# Fitting a minibinder to a Cytophagales glutaredoxin

The binder covers a mostly helical patch on a glutaredoxin from Cytophagales, where polar side chains lie among tyrosine, alanine and leucine, with the chain's terminal aspartate at one edge. All structures and effects on binding described here come from computation, not experiment.

Target sequence: MRVHPSELYFYHSSAQSNDKQTKAYAKSLTKFVNEIDVINEPITATKWNEILGMLELRPKDLLNRSHPDYQNQIAGKDWDDEGWINILVKFPHLISSPIAIYKNKAVFCKTPTDILKLD

Starting binder, 72 residues: SEAERAWAGLRRAAPSTEDYILALYHFVVQTNRKLKAARRAGASKREQRRLKRLIQLTDRKAKQVSDEHARQ

Predicted structure:
Amino acid sequence: MRVHPSELYFYHSSAQSNDKQTKAYAKSLTKFVNEIDVINEPITATKWNEILGMLELRPKDLLNRSHPDYQNQIAGKDWDDEGWINILVKFPHLISSPIAIYKNKAVFCKTPTDILKLD
Amino acid sequence: SEAERAWAGLRRAAPSTEDYILALYHFVVQTNRKLKAARRAGASKREQRRLKRLIQLTDRKAKQVSDEHARQ
């Protein structure tokens, strides 16, 4: 994945209530924080594949599985790899934690201090 | 405790609650750098756990103070 070497890309969902601390740590790592709200700036399937490759995670690892939309529309169905990527495209509000990309490293920030793995 | 003594110093040095919150975040970042350096130097597991605990406790403190401040 191609990113600007001095920028931290902070992917978050405005549908999630708890990004404030993680974002504060991001701003402590660098002054160049590019905040991307995945609700307002849709991420393409190609970009999701790149992000997942850097994270070394499965699409379902990023999702709030307790959410009604997951339970009603995603859970229990047999999705192939392309289908899982399309779920990330269609349901960005289900992304459960921020994703930070900095200096060619990516982290899924399940806790705010997880972002410090990039420092 | 070690954490409480550190926070008291940061509170006294900060001219505002906003500066105190920033000082707590900075303390977490600096302590994490210290932990990484300690691991590279082969520090004991006890020393590494001490640093991890300072990080965890200070992160919680920063969230607490930030949340309380936002309600004002």

At the start, the binder's helix 2 lies against target Gln21, Ala24, Tyr25, Leu116 and Asp119, while its helix 3 meets target Lys20, Gln21, Tyr25 and Thr113. Every change is made in the binder. Each trial starts from, and is compared with, the best design so far, called the baseline. Changes carry forward only when they improve on it.

## Trial 1

Does Lys36→His strengthen binding to the target?

Prediction: No, binding gets weaker. On binder helix 2, Lys36 hydrogen-bonds to the backbone of target Leu116 and Asp119, whereas histidine holds no lasting contact. The shorter, mostly uncharged side chain probably cannot replace lysine's reach toward the target's acidic end.

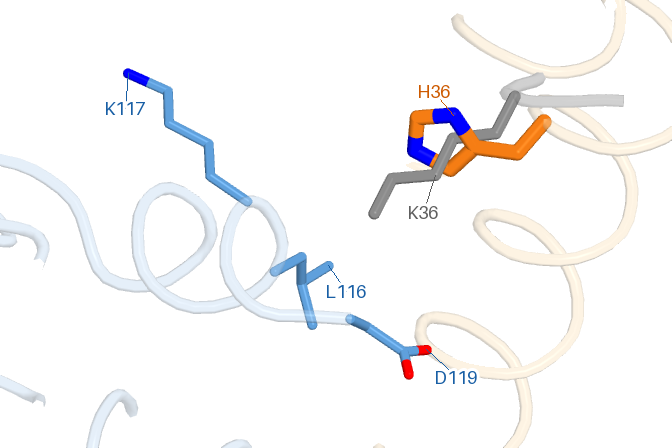
Lys36→His near target Leu116, Lys117 and Asp119, with the old side chain gray, the new one orange and target residues blue. Only one of the repeated predictions is pictured each time, with dashes for its possible hydrogen bonds; the text counts only contacts that most of the models share.

## Trial 2

Do Val28→Phe and Asp59→Ser reduce binding?

Prediction: Yes, they reduce it greatly. Binder Val28, on helix 2, rests against target Tyr25. Binder Asp59, on helix 3, hydrogen-bonds to that tyrosine and to target Gln21. The variant has no reliable modelled placement, so its contacts are unknown. Phenylalanine may crowd the tyrosine, or serine may fall short of the polar partners.

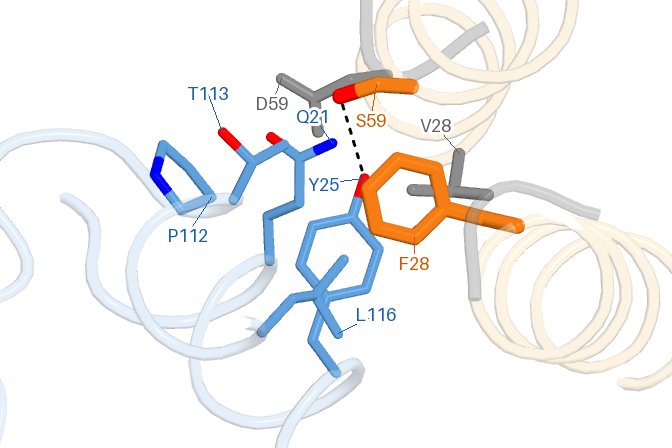
Asp59→Ser and Val28→Phe near target Gln21, Tyr25, Thr113 and Leu116.

## Trial 3

Put plainly, do Tyr25→Trp, Val29→Arg and Ile55→Glu help or harm binding?

Prediction: They harm it severely. In the baseline, binder Tyr25 on helix 2 lies across target Gln21, Ala24 and Tyr25, while binder Val29 and Ile55 only graze the surface. No convincing bound arrangement emerges for the variant. Added bulk or charge near the interface could be responsible, but no single change can be blamed.

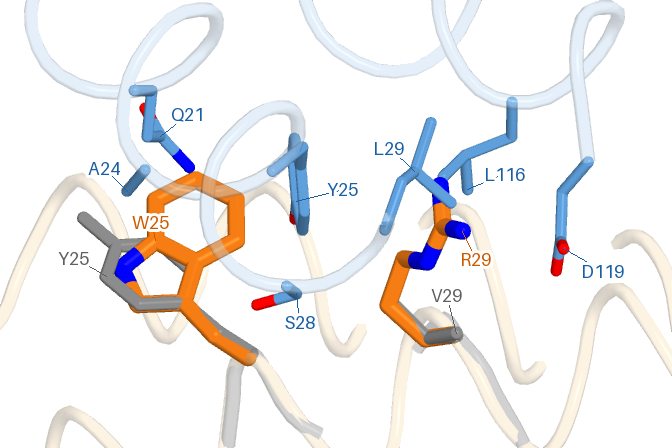
Tyr25→Trp and Val29→Arg, overlaid on the baseline's pose, near target Gln21, Tyr25, Ser28 and Asp119.

## Trial 4

Would Val29→Gln and Lys36→Met leave binding any different from the baseline?

Prediction: Yes, weaker. On binder helix 2, Gln29 turns a glancing contact into hydrogen bonds with target Asp119 and the backbone of target Ser28. Binder Met36, however, loses lysine's bonds to the target backbone. Together with trial 1, this suggests that lysine's charged tip matters, since methionine offers length without a hydrogen-bond donor.

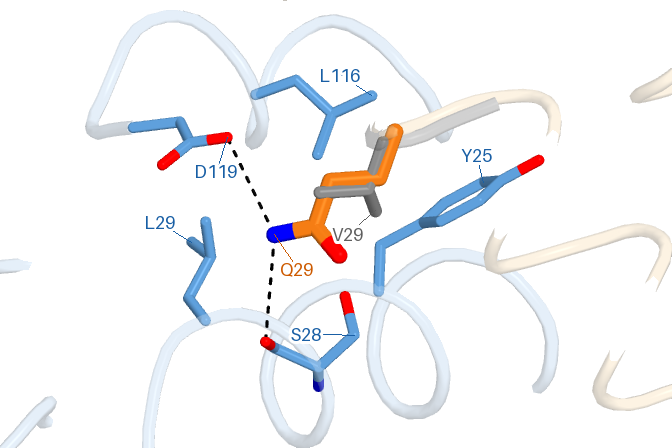
Val29→Gln near target Tyr25, Ser28 and Asp119.

## Trial 5

Does Asn32→Gln make the binder hold the target more strongly?

Prediction: No, binding weakens. At this helix 2 position, either amide sits against target Leu116. Glutamine adds a methylene group without gaining a partner, and the unchanged contacts do not explain the loss.

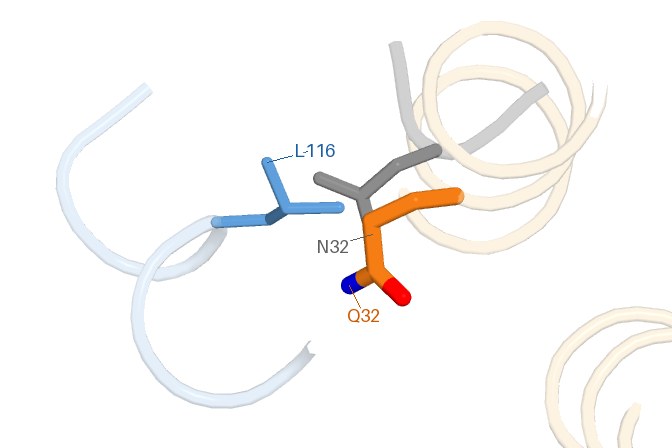
Asn32→Gln beside target Leu116.

## Trial 6

Does Asn32→His reduce binding?

Prediction: No, it increases it, and His32 enters the baseline. Histidine keeps asparagine's contact with target Leu116, adds a hydrogen bond to that residue's backbone and touches target Asp119. Nearby, binder Val29 settles against target Ser28, while binder Lys36 gives up its bond to target Leu116 and leans on target Asp119. A flat, polar ring seems to combine packing and hydrogen bonding here better than either amide.

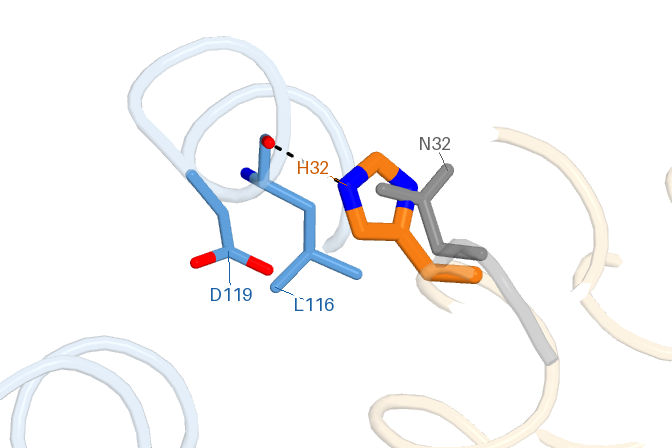
Asn32→His beside target Leu116 and Asp119.

## Trial 7

Do Pro15→Arg, Arg33→Gln and His69→Gln help binding or harm it?

Prediction: They help, and all three carry forward. On binder helix 2, Gln33 replaces arginine's salt bridge to target Asp119 with a hydrogen bond. That aspartate gains a salt bridge from binder Lys36 and a hydrogen bond from binder His32, although those residues lose their bonds to the target backbone. Binder Ser66 also lets go of target Lys20.

Binder positions 15, in a loop, and 69, on helix 3, make no stable contact before or after. The rearrangement around the aspartate may explain the gain, but the three changes cannot be separated.

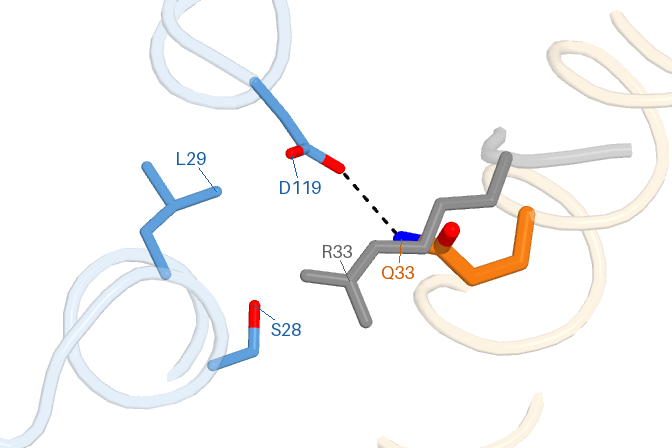
Arg33→Gln near target Ser28, Leu29 and Asp119.

## Trial 8

Would Asp59→Leu make the design bind any differently from the baseline?

Prediction: Yes, far more weakly. Binder Asp59 hydrogen-bonds to target Gln21 and Tyr25 and nestles against target Pro112 and Thr113. With leucine, the binder cannot be placed with confidence. Leucine has a similar branched shape but no side-chain acceptors, so this isolated change suggests that the site depends on aspartate's polar chemistry.

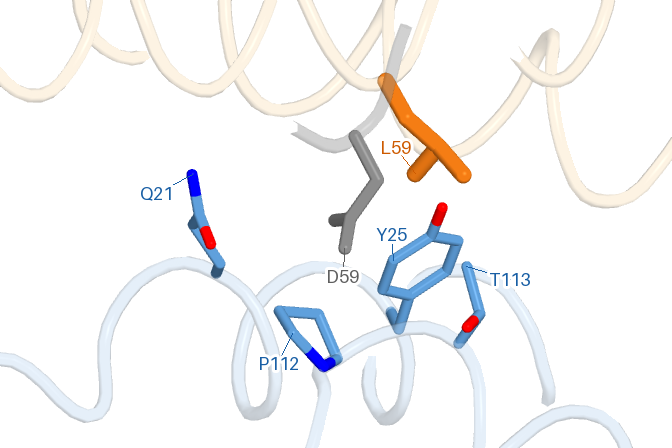
Asp59→Leu among target Gln21, Tyr25, Pro112 and Thr113.

## Trial 9

Do Tyr25→Ala, Lys34→Gln and Lys63→Glu strengthen binding?

Prediction: No, it gets much weaker. Binder Ala25 still touches target Ala24 and Tyr25 but no longer reaches target Gln21. Binder position 34 stays out of steady contact, and binder Glu63 retains a backbone hydrogen bond with target Gln21. Other contacts come and go, with binder His32 switching its bond from target Asp119 to the backbone of target Leu116. Lost packing or the more negative charge could matter, but the contacts do not settle the cause.

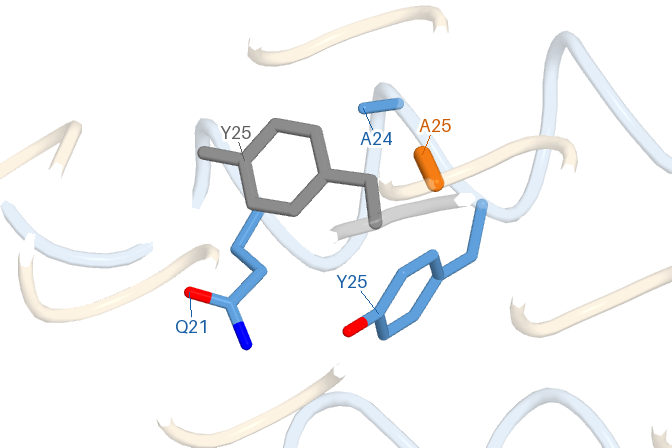
Tyr25→Ala facing target Gln21, Ala24 and Tyr25.

## Trial 10

Does Ser66→Ile reduce binding?

Prediction: Yes, sharply. Binder Ser66, on helix 3, has no persistent target contact in this baseline, yet the variant lacks a dependable bound structure. Contacts offer no explanation. A bulky, beta-branched side chain might disturb the helix or its approach to the target.

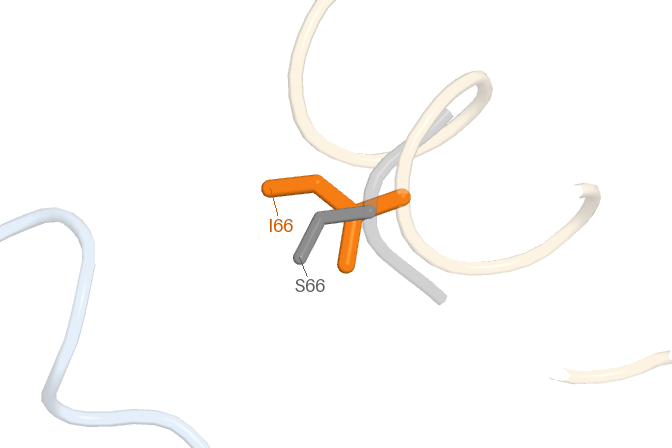
Ser66→Ile, with no target residue close enough to be drawn.

## Trial 11

Taken together, do Val28→Ile, Val29→Tyr and Ile55→Leu help or harm binding?

Prediction: They harm it greatly. The original side chains rest on target Tyr25, Ser28 and Thr113, respectively, and the variant's position on the target is uncertain. Enlarging neighbouring valines may overfill the space beneath helix 2, though the reshaped side chain on helix 3 could also contribute.

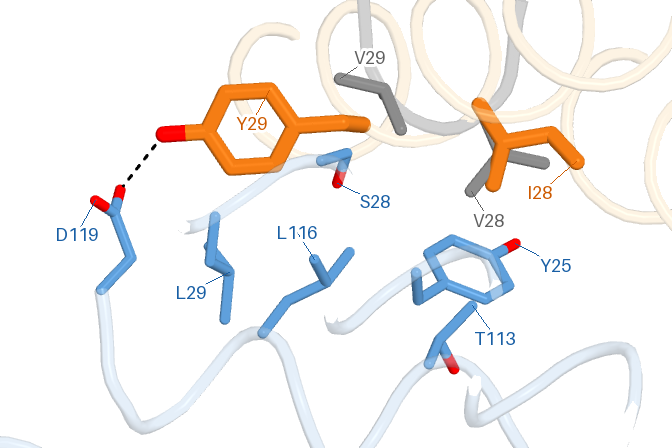
Val29→Tyr and Val28→Ile near target Tyr25, Ser28, Leu29 and Leu116.

## Trial 12

Would Tyr25→Trp and Asp59→Asn shift binding from the baseline?

Prediction: Yes, it becomes much weaker. Binder Trp25 keeps tyrosine's partners and adds target Lys20. Binder Asn59 still hydrogen-bonds to target Gln21 and Tyr25 but leaves target Pro112, and binder Lys63 loses its backbone bond with target Gln21. Such modest differences hardly explain so large a drop. The neutral amide may form weaker bonds than a carboxylate, or tryptophan may fit poorly.

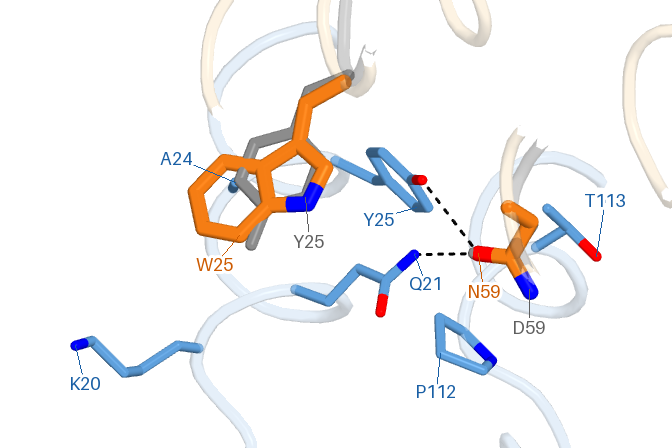
Asp59→Asn and Tyr25→Trp near target Lys20, Gln21, Tyr25 and Pro112.

## Trial 13

Do Val29→Asn and Gln33→Lys strengthen binding?

Prediction: No, binding falls steeply. In the baseline, binder Val29 touches target Ser28 and binder Gln33 hydrogen-bonds to target Asp119. The variant yields no trustworthy complex to compare. Lysine could in principle pair with the aspartate, which casts some suspicion on asparagine, a polar residue and poor helix former, but neither change is tested alone.

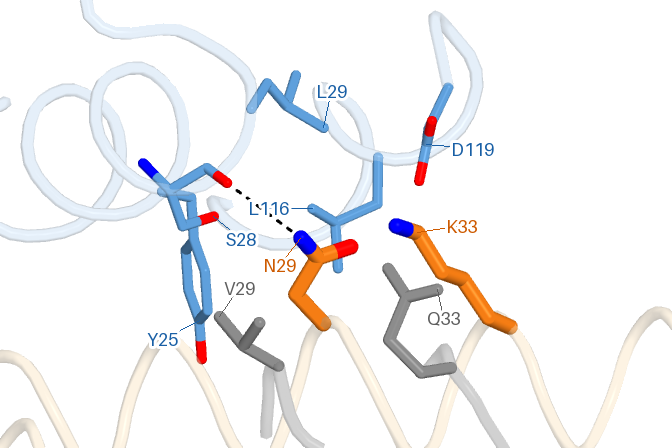
Val29→Asn and Gln33→Lys near target Ser28, Leu29 and Asp119.

## Trial 14

Do Tyr25→Gly and Gln33→Arg reduce binding?

Prediction: No, they increase it, and both join the baseline. The binder shifts on the target. Where its tyrosine covered target Gln21, Ala24 and Tyr25, glycine only brushes target Tyr25 and Ser28. The restored binder Arg33 forms a salt bridge with target Asp119 and a hydrogen bond to the backbone of target Leu29.

Binder Leu22, His26 and Val29 gain contacts with target Ala24, Ser28 and Leu29, respectively, while some contacts with target Asp119 and Thr113 lapse. Removing the ring may let helix 2 settle closer. Alanine also removes it in trial 9, with the opposite outcome, so the benefit may require glycine itself or depend on the accompanying changes.

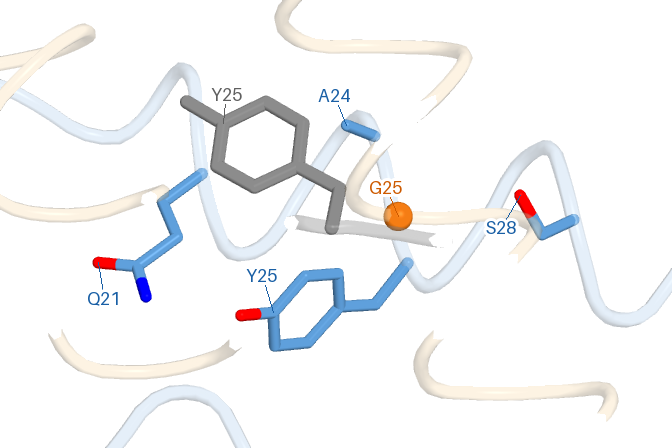
Tyr25→Gly facing target Gln21, Ala24, Tyr25 and Ser28.

## Trial 15

In plain terms, does Ile21→Ser help or harm binding?

Prediction: It harms it. Binder Ile21, on helix 2, skims target Lys20 and Ala24, whereas serine skims only the alanine. Binder Gln69 loses a hydrogen bond to target Lys20, although binder Val29 and Ser66 gain contacts. Isoleucine's hydrophobic bulk may support the fit despite touching the target so lightly.

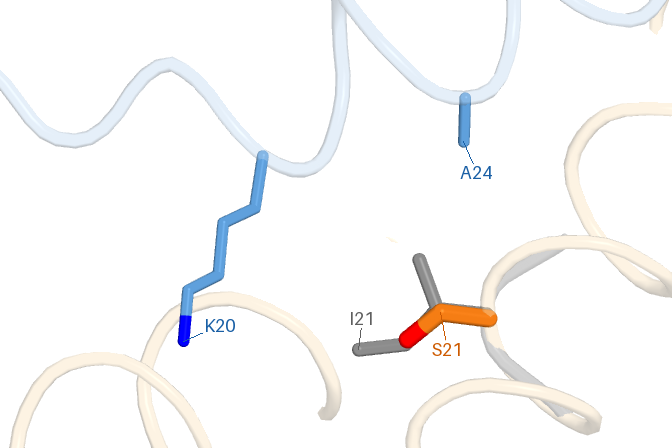
Ile21→Ser near target Lys20 and Ala24.

## Trial 16

Would Leu22→Ser and Asp59→Thr leave binding any different from the baseline?

Prediction: Yes, far weaker. Binder Leu22 lies against target Ala24, and binder Asp59 still bonds to target Gln21 and Tyr25. With both replaced, no clear binding arrangement is found. Losing the carboxylate is a likely cause, given trial 8, though losing leucine's hydrophobic contact may add to it.

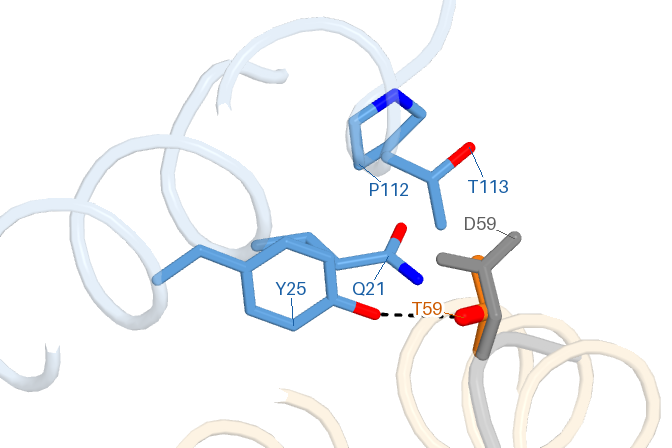
Asp59→Thr among target Gln21, Tyr25, Pro112 and Thr113.

## Trial 17

Do Ile21→Leu, Ser66→Ala and Gln69→Glu strengthen binding?

Prediction: No, it stays about the same, and the baseline stands. Binder Leu21 makes fuller contact with target Lys20 and Ala24. Binder Ala66 trades a backbone hydrogen bond with target Asn18 for packing against target Gln21. Despite its complementary charge, binder Glu69 only grazes target Lys20, to which glutamine was hydrogen-bonded. Better packing may offset the lost polar contacts.

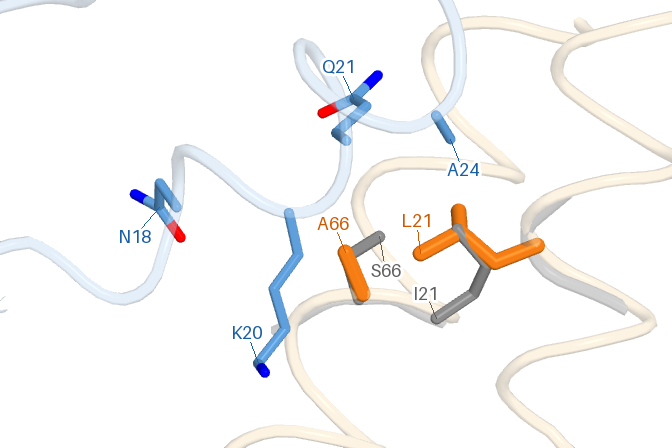
Ser66→Ala and Ile21→Leu near target Asn18, Lys20, Gln21 and Ala24.

## Trial 18

Does Ala70→Gln reduce binding?

Prediction: No, binding holds about level, and the change is not kept. Near the end of binder helix 3, Gln70 preserves alanine's contact with target Asn18 and hydrogen-bonds to target Lys20. Binder Gln69 loses its own bond to that lysine, so the new interaction appears simply to replace an old one.

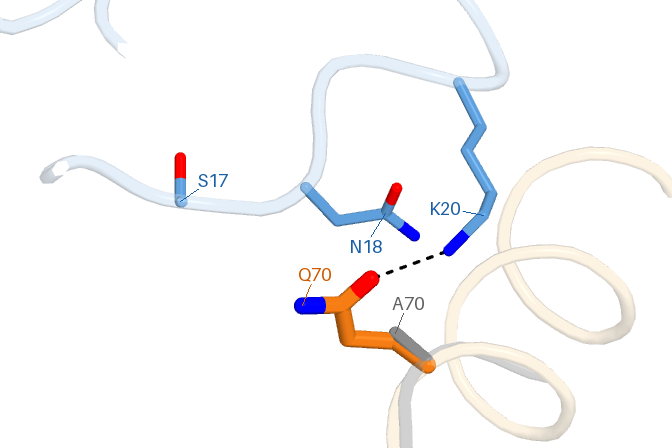
Ala70→Gln near target Ser17, Asn18 and Lys20.

## The resulting design

The best design comes from trial 14 and is predicted to bind far better than the start, with a confidently modelled interface. It carries Pro15→Arg, Tyr25→Gly, Asn32→His and His69→Gln, with binder position 33 back at its original arginine.

Final sequence: SEAERAWAGLRRAARSTEDYILALGHFVVQTHRKLKAARRAGASKREQRRLKRLIQLTDRKAKQVSDEQARQ

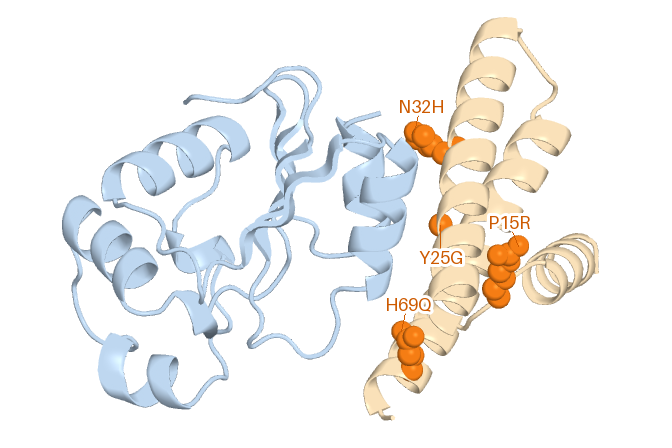
The whole final complex, with the target pale blue, the binder pale orange and side chains that differ from the start as orange spheres.

## What this target wants from a binder

The predictions favor aspartate at binder position 59, hydrogen-bonding to target Gln21 and Tyr25. Every variant replacing it fares far worse, though only leucine is tested alone. Around target Leu116 and Asp119, they favor a polar ring and long, positive side chains: binder His32 outperforms either amide, and binder Lys36 and Arg33 form salt bridges with the aspartate. Glutamine also serves at binder position 33 in an earlier pose.

Along helix 2, the favored binder has compact valines at 28 and 29 against target Tyr25, Ser28 and Leu29, hydrophobic side chains at 21 and 22, and glycine at 25 in combination with arginine at 33. On helix 3, it keeps a small residue at 66, while positions 69 and 70, beside target Asn18 and Lys20, appear more tolerant.

The predictions argue against removing the charge at binder position 36 or 59, or placing serine at 21 or isoleucine at 66. Extra bulk at binder positions 25, 28 and 29 also looks best avoided, although that evidence comes only from combined changes.